Side-chain replacements in a minibinder for a GAF domain-containing protein

The target is a GAF domain-containing protein from Agrilactobacillus.

Target sequence: MVDPVQENNYESLVEEIYQMSHYDFVGIALQNSDALGQIKWRYVRGNTSQRYQRIVLRNGLGIAGLVLRTGQPFYDNDLNRKPQDFMYTPITVVEKLTSAAAIPLLSADHQQVTGVLLAGYRHGENVSHETISNLRYYLRRA

Starting binder sequence: QEFFENMTREELKQEAREMLQEMQKNGDFRFGDEDFDARENLKDLAKIFLDDDDDDEEVLRDILYAFLELMNR

Predicted complex (target, then binder):
């Protein structure tokens, strides 16, 4: 599903975005190649713990889940611990994000969404369509 | 309602453990079902924060309130 060369690019991409931007957290979730096919957070920077390793990214009504379901970008500036955050966006709970933007990662043949690139803030800074464009800029260069 | 506001840390942990046991009893799952995904996400969070002894009581409380909201659907 994702080959080792593509994964090396994603690790470097997360590092570059984190170093060159002011996000408090940057992460990529990818489909695991094991028999379960679960989507897990694989490359992260700015994380406050290793708790992200225990999360499965699922479809749903949260920004990352909606990206996975629809293949469209999303963002949310109201990640302030409402019930929906716990139901649908657990990465933002464990990393204590107040805002985040996410874009899809596509398979090499562009036939399916294989993952999500997410970036966010902890201290009330806003994200916008410009955040989406910034993430896309880095992804295209990768 | 403020069911969990006056609980001690250990009472909150016990409520979260009971929540997990209740969720495990109802083991019919379908992938892509939004209620199923919400249940599984709450289970993941509860397990994470029950293992952390220096834990966030507010997070446990919020997990329990999210569970109550889910059950009222």
């Amino acid at each position: 599903m994702v080959d080792p060369v593509q994964e090396n690019n994603y690790e470097s991409l997360v590092e570059e975005i984190y170093q060159m931007s002011h996000y408090d957290f940057v992460g990529i979730a990818l489909q695991n190649s094991d028999a379960l096919g679960q989507i897990k957070w694989r490359y992260v920077r700015g994380n406050t713990s290793q708790r992200y390793q225990r999360i499965v990214l699922r479809n749903g009504l949260g920004i990352a889940g909606l990206v996975l379901r629809t293949g469209q970008p999303f963002y949310d500036n109201d990640l302030n611990r409402k019930p929906q955050d716990f139901m649908y966006t657990p990465i933002t709970v464990v990393e204590k994000l107040t805002s985040a933007a996410a874009i899809p990662l596509l398979s090499a043949d562009h036939q399916q969404v294989t993952g999500v690139l997410l970036a966010g803030y902890r201290h009330g800074e806003n994200v916008s369509h410009e955040t989406i464009s910034n993430l896309r800029y880095y992804l295209r260069r990768a | 309602q403020e069911f969990f506001e006056n609980m001690t840390r250990e009472e909150l942990k016990q409520e979260a453990r009971e929540m997990l046991q209740e969720m495990q009893k109802n083991g019919d799952f379908r992938f892509g079902d939004e209620d199923f995904d919400a249940r599984e996400n709450l289970k993941d969070l509860a397990k994470i924060f029950l293992d952390d002894d220096d834990d966030d009581e507010e997070v446990l409380r919020d997990i329990l309130y999210a569970f109550l909201e889910l059950m009222n659907r």

All structures and binding effects described here are computed, and none has been measured.

The first variant makes the replacements L42F, F49Y, D51E and I63S in the starting binder, and predicted binding is much weaker. In helix 2, F42 loses leucine's packing against target F86, while Y49 adds a hydrogen bond to target R51 and E51 keeps the salt bridge to target R54. In helix 3, S63 still meets target F86, but with a small polar side chain. Poorer nonpolar cover of that ring may explain the loss, though no replacement is isolated. The starting design remains the template, the best design so far.

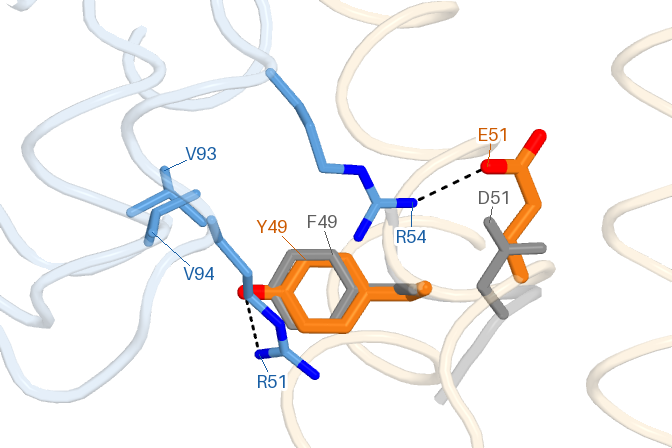
F49Y and D51E near target R51, R54, V93 and V94, with old side chains gray, new ones orange and target residues blue. Throughout, dashed lines are the polar contacts of just the one model drawn; only those that persist from model to model count as bonds in the text.

With D37G, F49Y, D52E and D54Q, the binder is more likely to bind, by the model. Y49 keeps phenylalanine's packing on target R51, hydrogen-bonds to it through the added hydroxyl, and reaches target V94. G37 largely gives up a contact with target R58. In the loop, E52 lacks aspartate's salt bridge to target R51, which Q54 only grazes. The tyrosine is a plausible contributor, but the gain belongs to all four replacements together, and they enter the template.

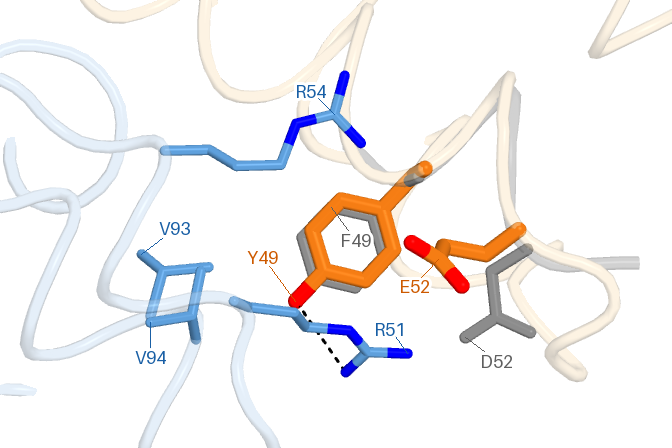
F49Y and D52E beside target R51, R54, V93 and V94.

Combining I48E, D51W, A66M and R73Y is predicted to be highly damaging. In the template, I48 packs on target R51 and R54, D51 pairs with target R54, A66 lies against target P83, and R73 hydrogen-bonds to target Y88. The variant cannot be placed reliably, so its contacts are unknown. Lost charge pairing or crowding by methionine could contribute.

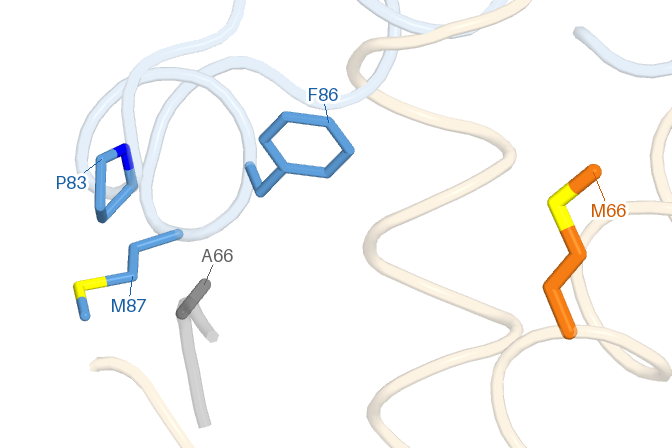
A66M overlaid on the template's pose, near target P83, F86 and M87.

The set E40F, N41W, D44G and Q54F is computed to be very unfavorable, leaving no dependable binding geometry. The template's E40, N41 and D44 meet target R58 through packing, a hydrogen bond and a salt bridge, respectively, and N41 also bonds to the backbone of target M87. Aromatic rings and glycine are unlikely to reproduce this polar network.

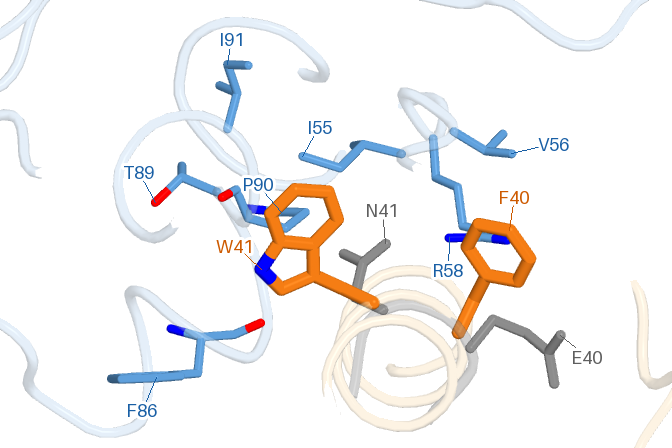
N41W and E40F overlaid on the template's pose, near target I55, V56, R58 and P90.

I48V alone leaves predicted binding essentially unchanged. Valine packs on target R51 and R54 as isoleucine does, suggesting that a slightly shorter nonpolar group still covers the aliphatic parts of these arginines. The template keeps I48.

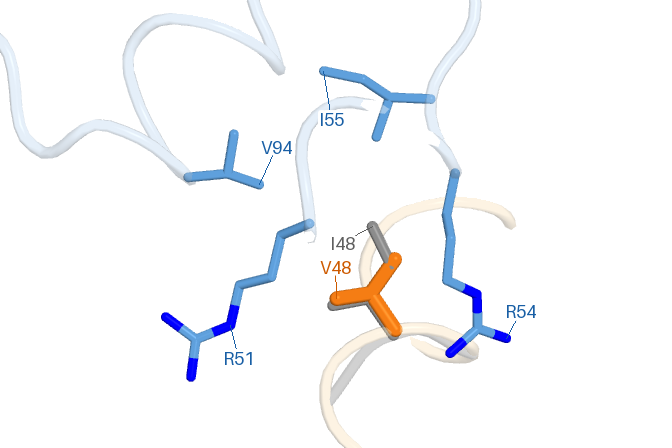
I48V against target R51, R54, I55 and V94.

V59T, in helix 3, is predicted to be tolerated, with no clear gain. Valine only brushes target R81 and F86, whereas threonine hydrogen-bonds to R81. Binder E58 meanwhile loses its salt bridge to that arginine, so one polar contact may simply offset another. V59 is retained.

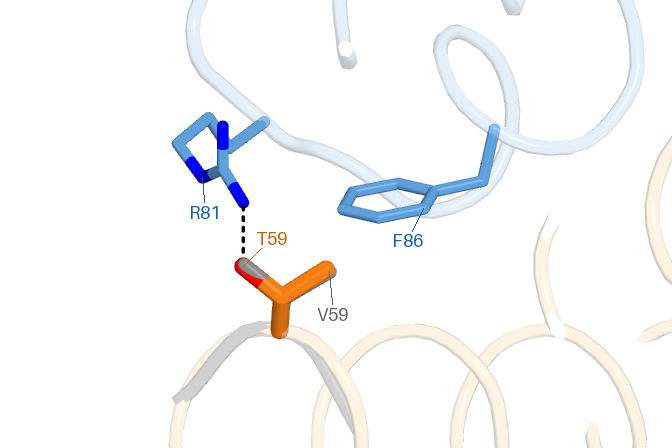
V59T beside target R81 and F86.

Y49V is predicted to diminish binding sharply. Tyrosine's hydrogen bond to target R51 and its packing on target R51 and V94 disappear, and valine makes no lasting contact. A new salt bridge from binder D55 to target R51 does not make up the loss. The position appears to need the reach of an aromatic ring, which phenylalanine also supplies.

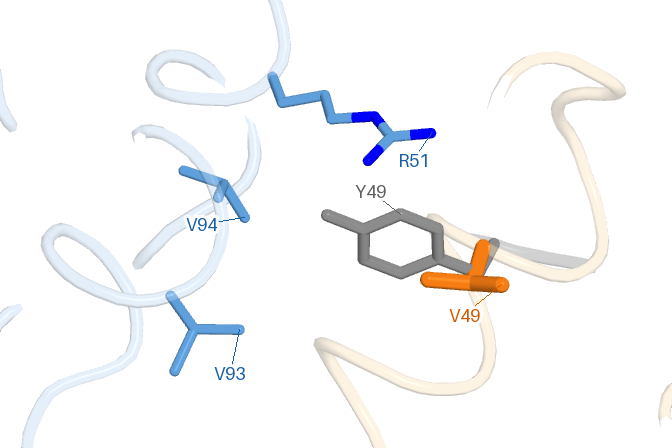
Y49V near target R51, V93 and V94.

I63L is predicted to boost binding. Both isomers pack on target F86, but with leucine, binder V59 and A66 also settle against that ring, and V59 against target R81. Moving the branch point away from the backbone probably lets helix 3 fit more closely. L63 joins the template.

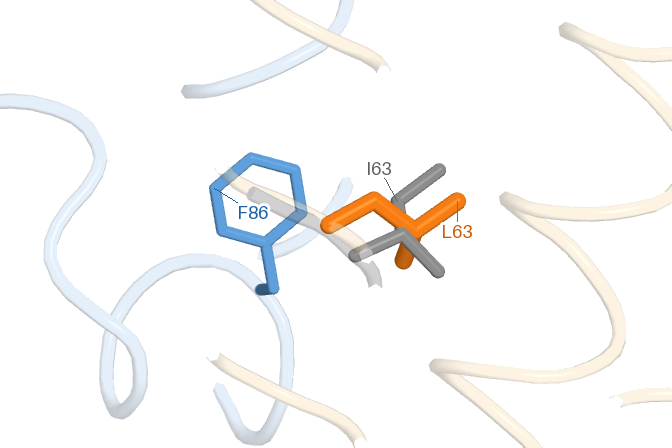
I63L against target F86.

The variant carrying L45F, I48P, D51Y and L63V is far less likely to bind, by the model, and its position on the target is uncertain. It alters both L45 and L63, which pack on target F86, and removes the acid that pairs with target R54. Proline may also distort helix 2 where I48 meets target R51 and R54.

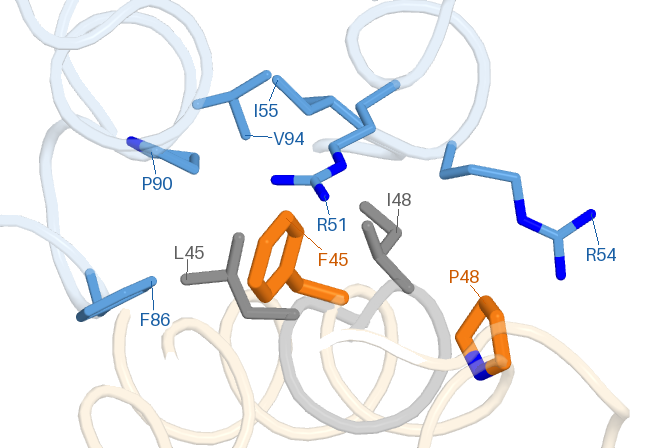
L45F and I48P near target R51, R54, F86 and P90.

Predicted binding is much weaker with E40W, D51E, E52Q and L63M, and no reliable complex emerges. In the current template E52 forms a salt bridge with target R51, which neutral glutamine cannot do. The other replacements change side-chain size or shape against target R58, R54 and F86, and their separate effects are unresolved.

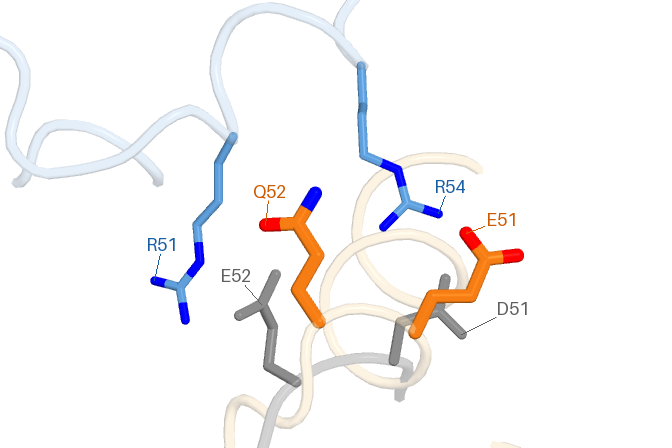
E52Q and D51E overlaid on the template's pose, beside target R51 and R54.

Together, A38G, E40Q, L42Y and R73Y are computed to be strongly unfavorable, with no trustworthy placement. The template's A38, L42 and R73 all pack on target M87, and E40 on target R58. Removing a methyl group while adding two polar rings may spoil the fit around the methionine.

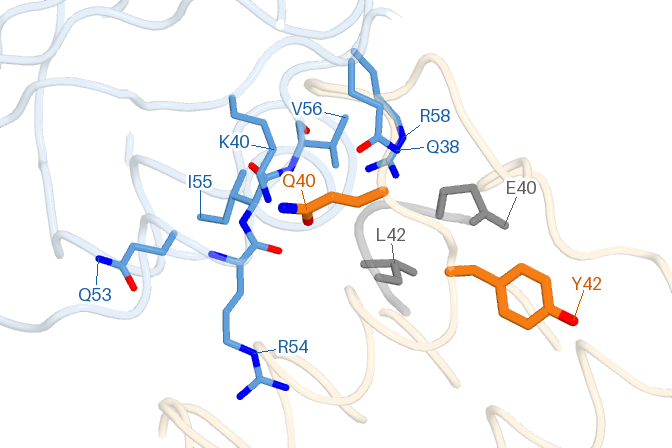
L42Y and E40Q overlaid on the template's pose, with target R54, I55, V56 and R58 among the residues drawn.

A38I, L45V, E52W and L70I are jointly predicted to diminish binding greatly, and the binder's location is again in doubt. Three β-branched residues replace helical side chains that pack on target M87, F86 and P90, while tryptophan removes a salt bridge to target R51. Nonpolar character alone may be insufficient if the shape changes.

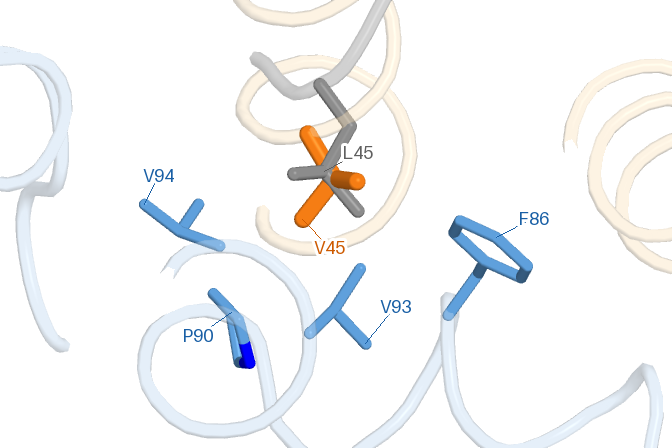
L45V near target F86, P90, V93 and V94.

For A38G, D51S, D56Y and E58Q, the predicted effect is severely damaging. No credible arrangement is found, but the template's D51, D56 and E58 form salt bridges with target R54, R51 and R81, respectively. Neutralizing all three plausibly reduces attraction to this basic surface, alongside any cost of trimming A38.

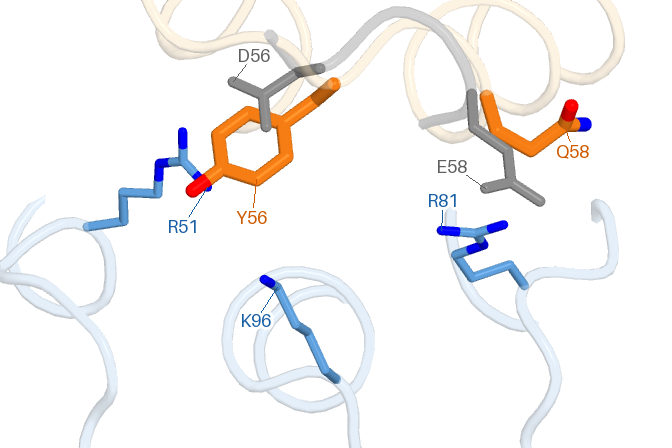
D56Y and E58Q overlaid on the template's pose, near target R51, R81 and K96.

D62Y makes the binder less likely to bind, by the model. Tyrosine preserves packing on target R81 and F86 and reaches target K82, but forfeits aspartate's salt bridge to R81. Its helix 3 neighbors V59, A66 and E69 also lose contacts, suggesting that a compact acid suits this site better than a bulky ring.

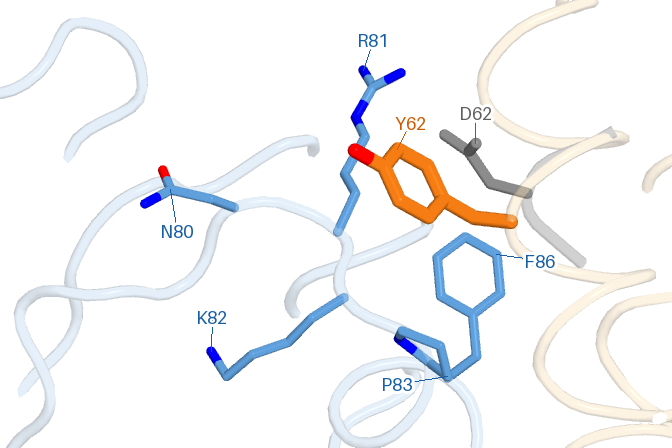
D62Y among target R81, K82, P83 and F86.

The combination E40F, K47Y, E69L and L70V gives far weaker predicted binding, without a well-defined complex. In the template, E40 packs on target R58, K47 scarcely reaches target R54, E69 lies on target P83 and M87, and L70 on M87. Shortening L70 or losing the two acids could matter, but these contacts do not identify a cause.

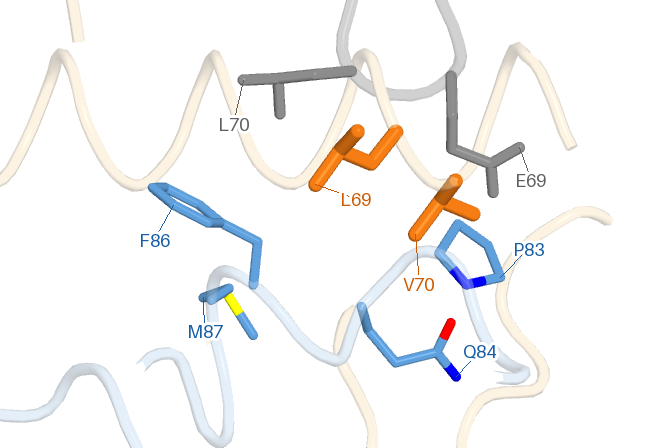
E69L and L70V near target P83, Q84, F86 and M87.

A38G on its own is computed to be unfavorable. Alanine packs on target M87, whereas glycine only skims target M87 and Y88 and may also loosen helix 2. The loss is smaller than in the two combinations containing A38G, implying that their other replacements add to the predicted damage.

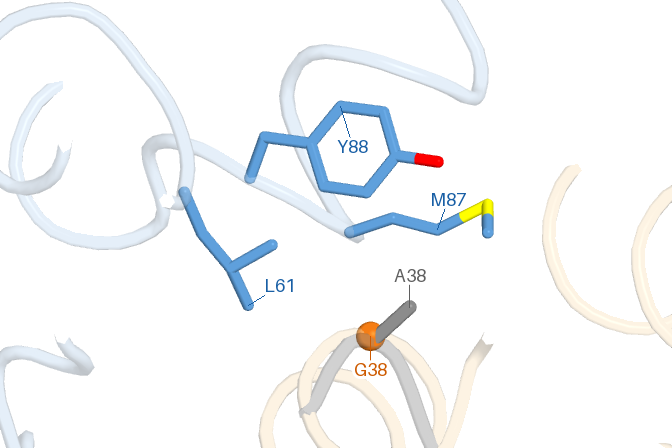
A38G beside target L61, M87 and Y88.

The best design overall carries D37G, F49Y, D52E, D54Q and I63L. Its interface is modelled with confidence, and its predicted binding is stronger than that of the starting design.

Final binder sequence: QEFFENMTREELKQEAREMLQEMQKNGDFRFGDEDFGARENLKDLAKIYLDEDQDDEEVLRDLLYAFLELMNR

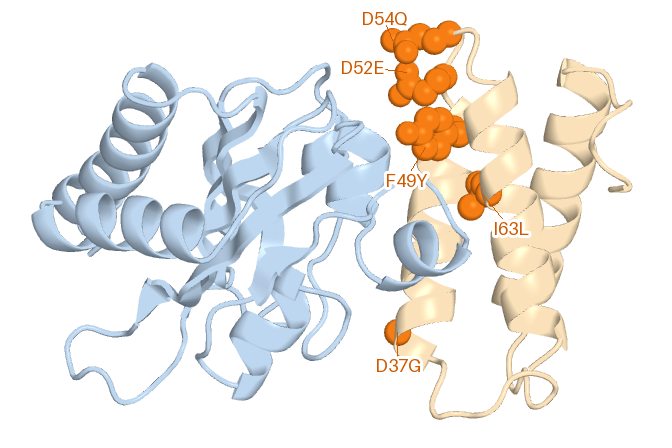
The final complex, with the target pale blue, the binder pale orange and side chains that differ from the start as orange spheres.

The predictions favor a binder that fits nonpolar side chains closely around target F86, M87 and P90. Leucines at binder positions 42, 45, 63 and 70 and alanines at 38 and 66 provide this surface, with direct evidence for leucine over isoleucine at 63 and alanine over glycine at 38. Against target R51, the model prefers an aromatic residue at binder position 49, tyrosine in the best design, while position 48 accepts isoleucine or valine.

Around this core, the predictions favor acidic and polar partners for the target's arginines: binder N41 and D44 for R58, D51 for R54, E52 and D56 for R51, and E58 and D62 for R81. Of these, only D62 is tested alone, so support for the rest comes from contacts and combined replacements. The changes to avoid, according to the model, are shrinking Y49 or A38, exchanging D62 for a bulky neutral ring, and removing several salt bridges or reshaping several core side chains at once.